User: The target is the XkdN-like protein: MSKRLTVTDLLKEKEKYVMKDNVTEELYIERLDATITIQKPSRSLVLEAHGIEEEGGSDIFLIYNSVTEPNLKDAELQKAFDCKEPTDIVEKVFSPGEIVTIAQYGLSLAGYSDSVKRVKDLKN
The starting minibinder is: GEFAERLDGREFRYYYRRIMSSENAREAFREFRRRYGRLSEEEFEELVERFADRQLRNRRGSKAFSRISEDDLRYMVRRYLRRYLQ

Folding the sequences together gives this model.
Amino acid sequence: MSKRLTVTDLLKEKEKYVMKDNVTEELYIERLDATITIQKPSRSLVLEAHGIEEEGGSDIFLIYNSVTEPNLKDAELQKAFDCKEPTDIVEKVFSPGEIVTIAQYGLSLAGYSDSVKRVKDLKN
Amino acid sequence: GEFAERLDGREFRYYYRRIMSSENAREAFREFRRRYGRLSEEEFEELVERFADRQLRNRRGSKAFSRISEDDLRYMVRRYLRRYLQ
């Protein structure tokens, strides 16, 4: 049973309802048996990534700039994987399916998901 | 409209690329303001539509980004541009 969000709710528990800038999330990658950490992408990063014209480039750019652990910008890592461009690392570390899913979680963390539904469309 | 005549396709693409790049955005906005002056609300909304249209045309091969609605994209573009051009 859902409740109606009220002004009192917002005033009483402001910290709970305020969007935060430094939100992170850990994702488990089954193939690697390890976790990675993503940071909430900014509106500017989302727009910059969305504007990339190369096929698949939006997801790769978003991941490259949102994953904070492991540090994909690490120089030794880049060299070890023979990266010609900094973002090459993304496809060298993650599979195509993982890239799609990580990007989906990144955008969801930024609030761009199917998280809002009409009340009449709810199912039990 | 009249703004479209002042900002042709080549000039639009020049500013679009620079404004949407985090490395160049501040200087590009400054240059834009100097060249085109303060935009009317109608002119500003025309620019928002052109930026959003460009973004929509370039949406390729991304299931994640395809979930951003046209309205959400336009809203994001408007807020981004208003931050610097108003």
């Amino acid at each position: 049973m859902s409740k109606r969000l009220t002004v009192t709710d917002l005033l009483k528990e402001k910290e709970k309802y305020v969007m935060k800038d430094n939100v992170t999330e850990e994702l488990y990658i089954e193939r690697l048996d390890a976790t990675i950490t993503i940071q909430k992408p900014s509106r500017s990063l989302v727009l910059e990534a969305h504007g990339i014209e190369e096929e698949g480039g939006s997801d790769i750019f978003l991941i490259y700039n949102s994953v904070t652990e492991p540090n994909l910008k690490d120089a030794e890592l880049q060299k070890a994987f023979d990266c010609k461009e900094p973002t090459d690392i993304v496809e060298k570390v993650f599979s195509p399916g993982e890239i799609v899913t990580i990007a989906q979680y990144g955008l969801s963390l930024a609030g761009y998901s199917d998280s809002v539904k009409r009340v009449k469309d709810l199912k039990n | 409209g009249e703004f479209a005549e002042r900002l042709d396709g080549r000039e639009f693409r020049y500013y679009y690329r620079r404004i949407m790049s985090s490395e160049n955005a501040r200087e590009a906005f400054r240059e834009f303001r100097r060249r085109y002056g303060r935009l009317s609300e109608e002119e500003f909304e025309e620019l928002v539509e052109r930026f959003a249209d460009r973004q929509l045309r370039n949406r390729r091969g991304s299931k994640a980004f395809s979930r951003i609605s046209e309205d959400d994209l336009r809203y994001m573009v408007r807020r981004y541009l208003r931050r610097y051009l108003q």
All structures and binding effects here are computed predictions, not measurements.

Is the binder's S22R variant predicted to strengthen or weaken binding?

Reply: It is predicted to strengthen it. S22 hydrogen-bonds to target E48. Arginine forms a salt bridge and a backbone hydrogen bond with that residue, lies against target S44 and L45, and hydrogen-bonds to target N65. Its charge and reach probably outweigh the loss of a hydrogen bond between binder N58 and target E53. This variant becomes the current lead.

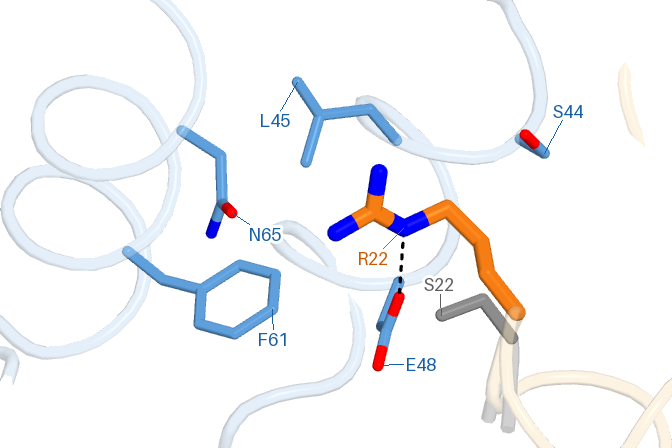
S22R is shown with the old side chain in gray, the new one in orange, and target S44, L45, E48 and N65 in blue. Throughout, dashed lines are the polar contacts of just the one model drawn; the text follows the consensus of the predictions, so the two can differ.

User: Does R54H with Q55R improve recognition of the target?

Reply: No, predicted recognition worsens. H54 gives up the salt bridge to target E53 and finds no lasting contact. R55 keeps glutamine's hydrogen bonds to target H50 and the L47 backbone, while binder R22 loses its bond to target N65. The missing salt bridge may matter, but the two substitutions cannot be judged separately. Neither is kept.

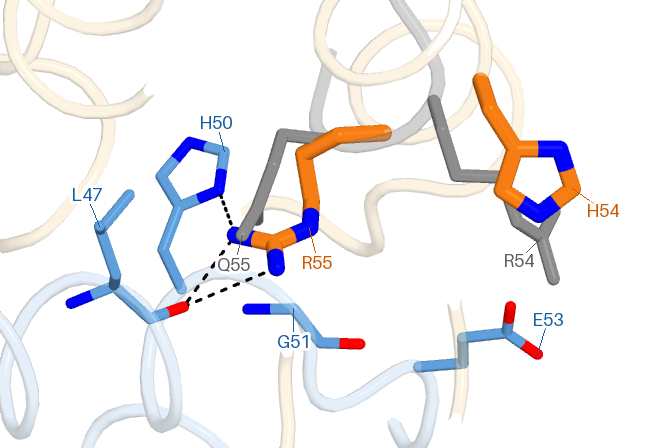
R54H and Q55R appear with target L47, H50, G51 and E53.

User: What does Y80E do to the binder's affinity?

Reply: It raises the predicted affinity. Glutamate preserves tyrosine's contacts with target S44 and L47 and adds a salt bridge to target R43. Binder R79 starts out close to that arginine, so a negative charge may also ease their repulsion. Y80E joins the current lead.

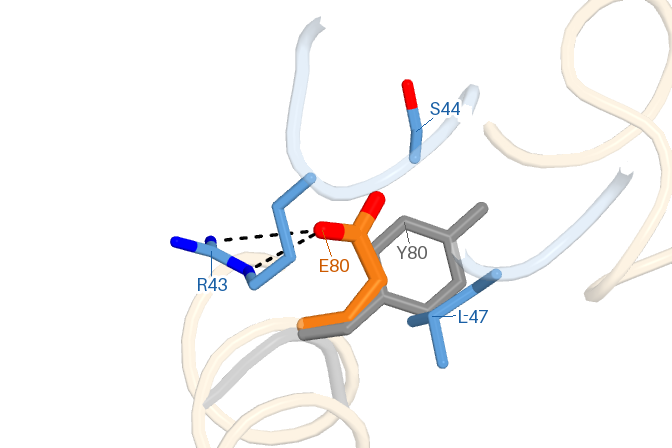
Y80E is drawn beside target R43, S44 and L47.

User: Describe the predicted binding consequence of L73T.

Reply: A large decline. Leucine rests against target H50, which the shorter threonine only grazes, and binder Q55 loses its hydrogen bond to the same histidine. Leucine's nonpolar bulk may hold the ring in place for that bond, and L73 stays.

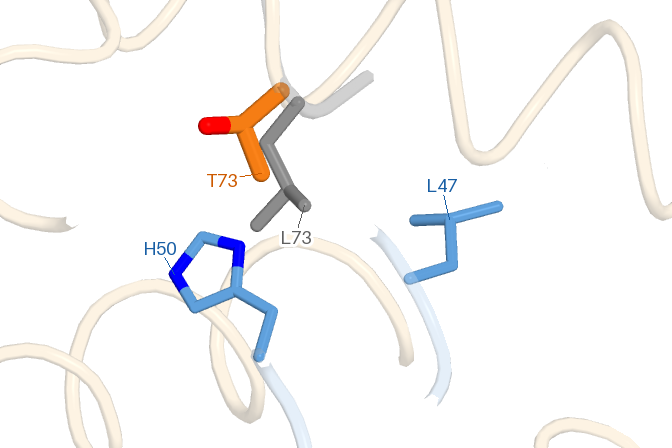
L73T is shown with target L47 and H50.

User: Does N58L improve binding?

Reply: No, it is predicted to be roughly neutral. In the current lead, N58 touches target E53 without a hydrogen bond, and leucine does the same. That contact seems indifferent to the change in polarity. The substitution is not carried forward.

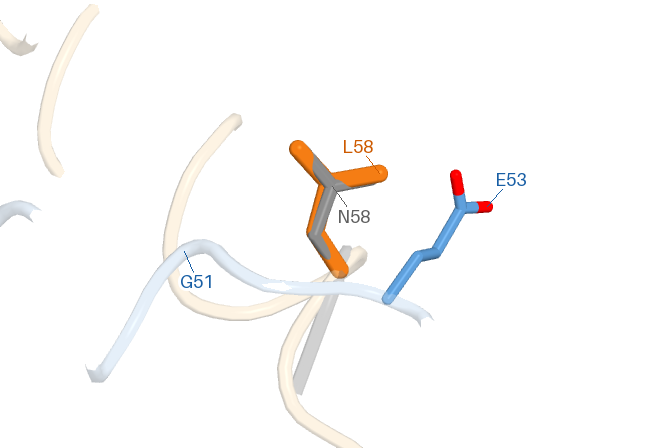
N58L appears with target G51 and E53.

User: Is Q55T expected to strengthen or weaken binding?

Reply: It is expected to weaken it greatly. Glutamine hydrogen-bonds to both H50 and the L47 backbone on the target. Threonine touches the histidine but makes neither bond, probably because its hydroxyl cannot reach as far as glutamine's amide. Q55 stays.

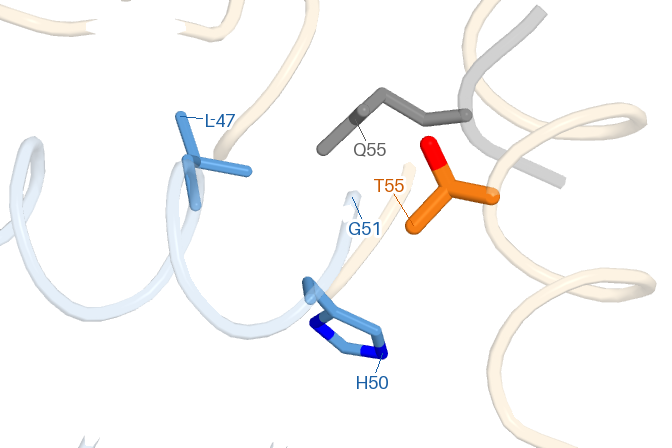
Q55T is shown with target L47, H50 and G51.

User: Does F65Y confer better recognition of the target?

Reply: No, modelled recognition is far worse. Phenylalanine nestles among target A49, H50, S58, L62 and L107. Tyrosine picks up target V46 but loses A49 and L62, and forms no hydrogen bond to the target. Its hydroxyl probably displaces the ring in this largely nonpolar pocket, and F65 is retained.

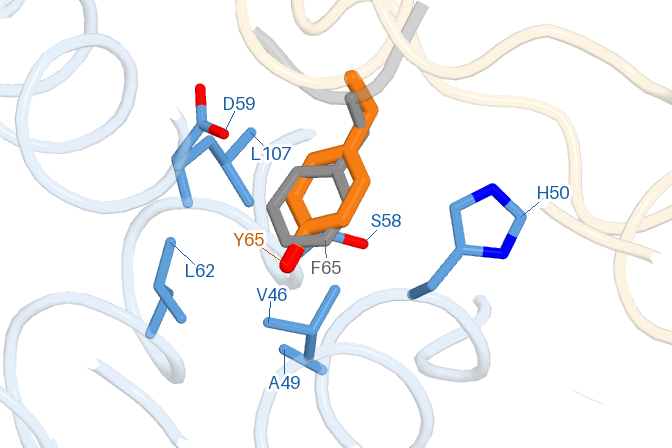
F65Y is drawn among target V46, A49, H50, S58, L62 and L107.

User: How does R54Y affect affinity?

Reply: It raises the computed affinity. In the current lead, R54 only brushes target E53, and tyrosine has no persistent target contact, so direct contacts do not explain the gain. The effect may be indirect: binder Q55 and R59 now meet target G51, and binder R60 forms a backbone-to-backbone hydrogen bond with target I52. R54Y is carried forward with S22R and Y80E.

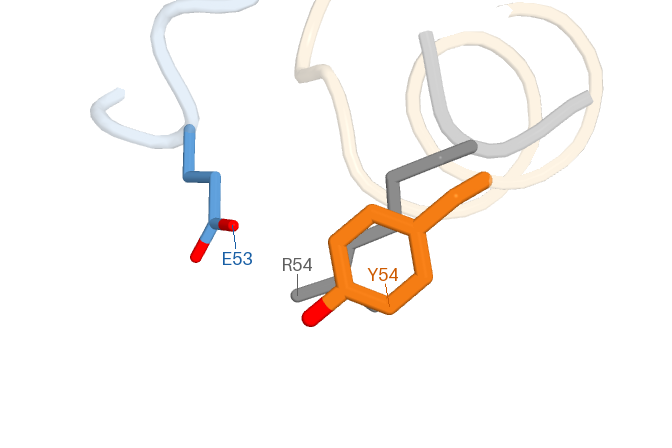
R54Y is shown with target E53.

User: Sum up the predicted effect of M20Y on binding.

Reply: A steep decline. Methionine makes only glancing contact with target E48, whereas tyrosine presses against L47 and E48. However, binder R22 loses its contacts with target S44 and L45 and its backbone hydrogen bond to E48. The bulky ring seems to gain contact at its neighbor's expense. M20 stays.

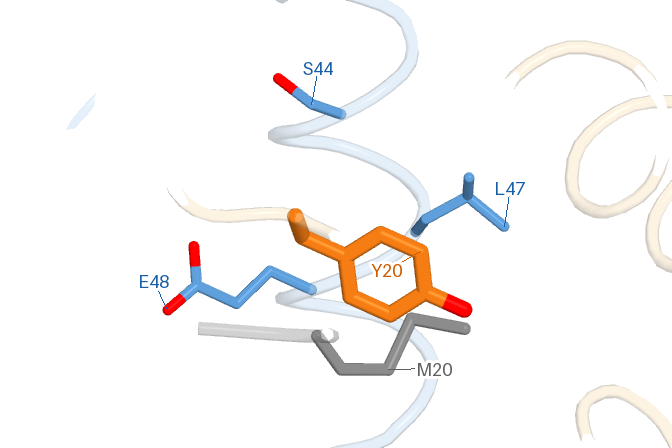
M20Y appears beside target S44, L47 and E48.

User: Does S62R make binding better?

Reply: No, it makes predicted binding much worse. S62 sits in a binder loop and hydrogen-bonds to target D59. Arginine could in principle pair with aspartate, but the variant cannot be placed reliably on the target, so its contacts are unknown. There may be room only for a small side chain. The current lead keeps S62.

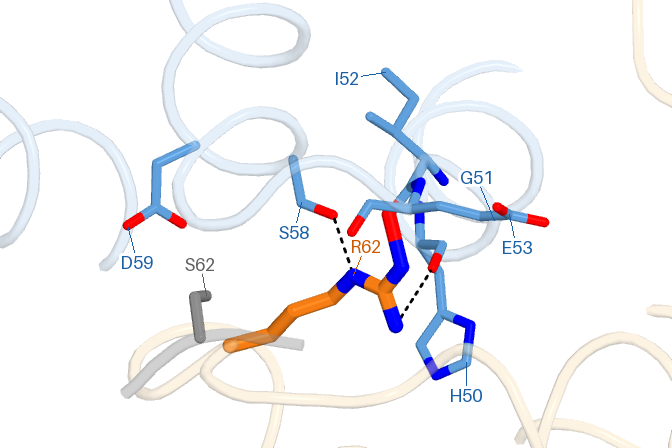
S62R is shown with target H50, G51, I52, E53, S58 and D59.

User: Are R22S and F65W together predicted to strengthen or weaken binding?

Reply: They are predicted to weaken it sharply. Returning to serine trades R22's salt bridge to target E48, and its contacts with S44 and L45, for just a hydrogen bond to E48. Tryptophan keeps phenylalanine's partners and hydrogen-bonds to target D59. Despite new hydrogen bonds elsewhere, binder R59, R60 and A64 lose contacts with target G51, I52 and A103, respectively. Either substitution could be responsible, and neither is kept.

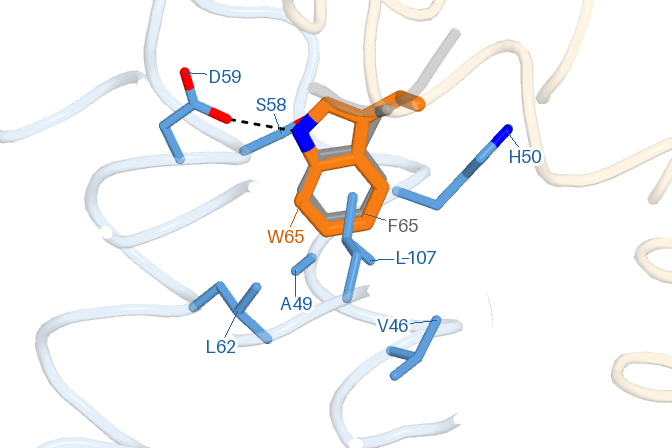
F65W is drawn among target A49, H50, S58, D59, L62 and L107.

User: Does Q55N with V77K improve recognition?

Reply: No, predicted recognition falls a long way. Q55 hydrogen-bonds to target H50 and the L47 backbone, and binder V77 lies against that same leucine. The variant's modelled position is too uncertain to assign contacts. Asparagine may be too short for those bonds, and lysine may put a charge against a nonpolar surface, but their effects are not separated. Both are dropped.

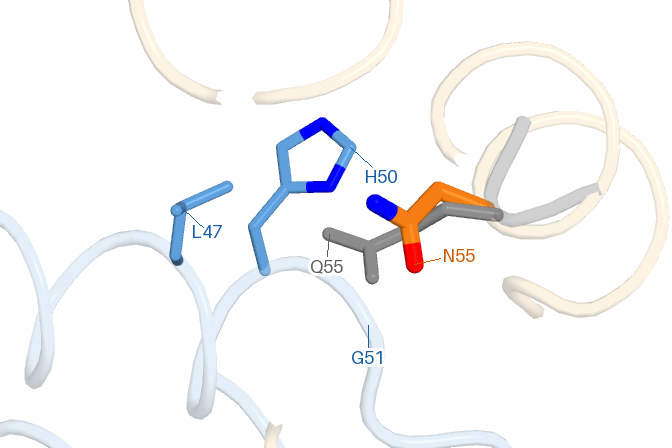
Q55N is overlaid on the earlier design's pose, beside target L47, H50 and G51.

User: What does Q55L do to affinity?

Reply: It lowers the predicted affinity substantially. Leucine still touches target H50, but its side chain cannot hydrogen-bond to it or to the L47 backbone. Binder R59 and R60 also lose contacts along target G51 to E53, and new contacts from binder Y16, Y54 and N58 apparently do not compensate. As with Q55T, this suggests that glutamine's hydrogen bonds matter. Q55 remains.

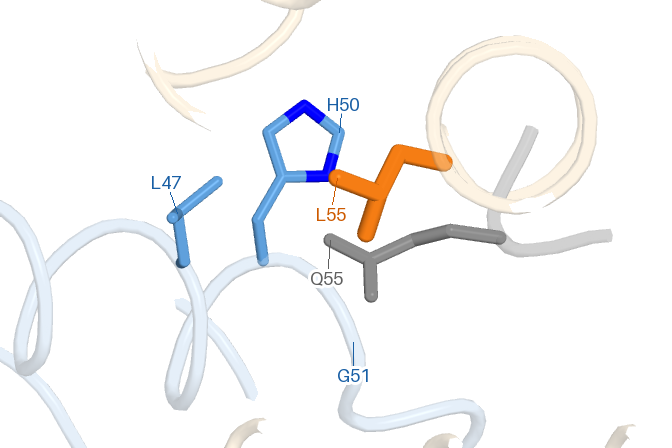
Q55L appears with target L47, H50 and G51.

User: Briefly, what is the expected binding consequence of L73G?

Reply: A severe decline. Glycine removes the side chain that leans on target H50 and can also destabilize the binder's helix. No dependable arrangement of the complex emerges, but together with L73T this points to a need for nonpolar bulk here. L73 is retained.

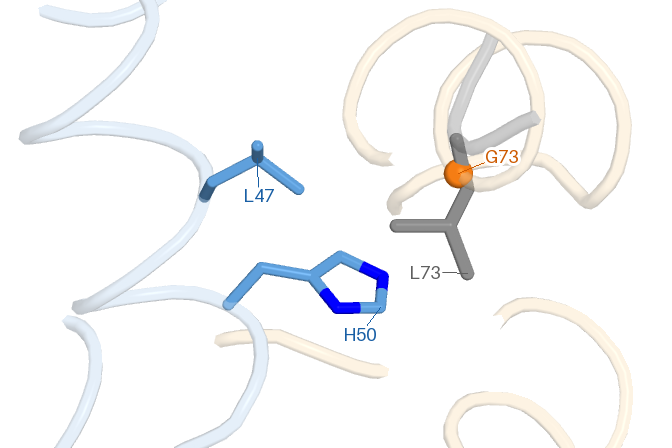
L73G is superimposed on the earlier design's pose, with target L47 and H50.

User: Does F65N improve binding?

Reply: No, computed binding is far worse. A small polar amide replaces the ring that contacts target A49, H50, S58, L62 and L107. Where the variant sits is uncertain, but asparagine would probably leave this pocket underfilled. F65 stays.

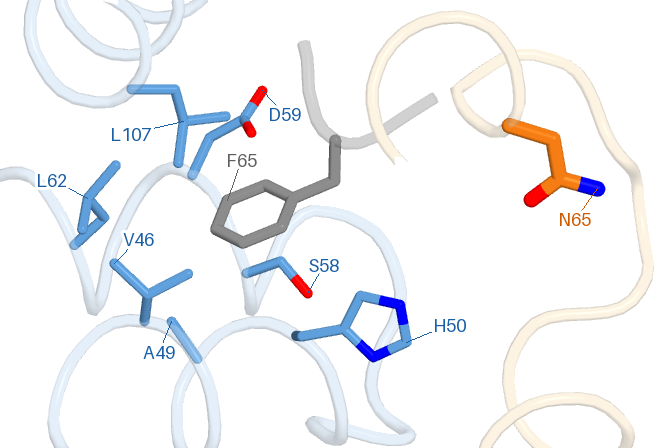
F65N is laid onto the earlier design's pose, among target A49, H50, S58, L62 and L107.

User: Is R79V with E80Y predicted to strengthen or weaken binding?

Reply: It is predicted to strengthen it. V79 keeps the contact with target R43 without placing a positive charge beside it. Y80 gives up the salt bridge to that arginine but still touches target S44 and L47. Since Y80E helps when R79 is present, glutamate may be useful mainly for offsetting a repulsion that valine removes, though neither substitution is isolated here. Both enter the current lead.

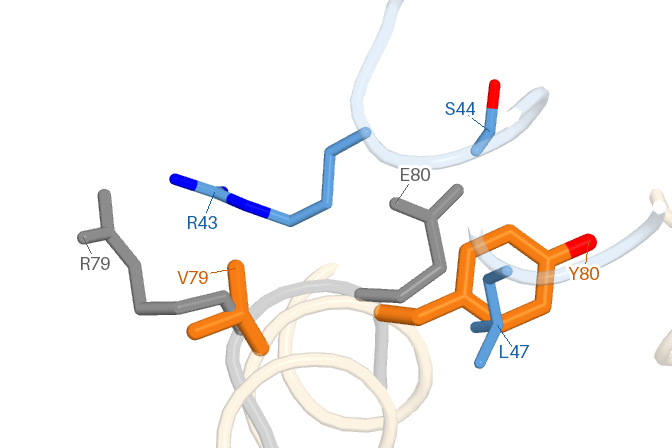
R79V and E80Y are shown with target R43, S44 and L47.

User: Which design is best overall?

Reply: The one carrying S22R, R54Y and R79V, with position 80 back at its original tyrosine. It is predicted to bind far better than the starting design, and its interface is modelled with confidence. Its sequence is: GEFAERLDGREFRYYYRRIMSRENAREAFREFRRRYGRLSEEEFEELVERFADYQLRNRRGSKAFSRISEDDLRYMVRVYLRRYLQ

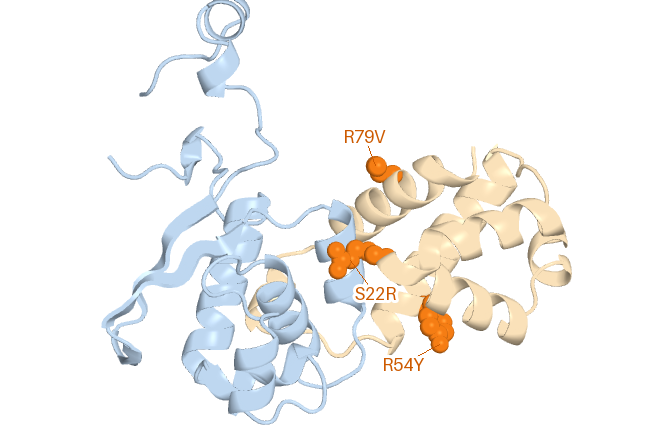
The whole final complex has the target in pale blue and the binder in pale orange, with side chains that differ from the start as orange spheres.

User: What does this target want from a binder?

Reply: The predictions favor a close fit around target H50. On the binder, that means glutamine at 55 to hydrogen-bond with the histidine and the target's L47 backbone, leucine at 73 for nonpolar support, and phenylalanine at 65 for the adjoining pocket. They also favor arginine at 22 to pair with target E48 and a small serine at 62 facing target D59. Tyrosine at 54 seems to help indirectly, perhaps by settling the binder's loop against target G51 and I52. Near target R43, they prefer a neutral valine at 79 alongside Y80, or glutamate at 80 if R79 remains.

They argue against shortening binder residue 73, losing the hydrogen bonds at 55, adding polarity at 65, putting bulkier side chains at 20 or 62, and leaving an unbalanced positive charge beside target R43.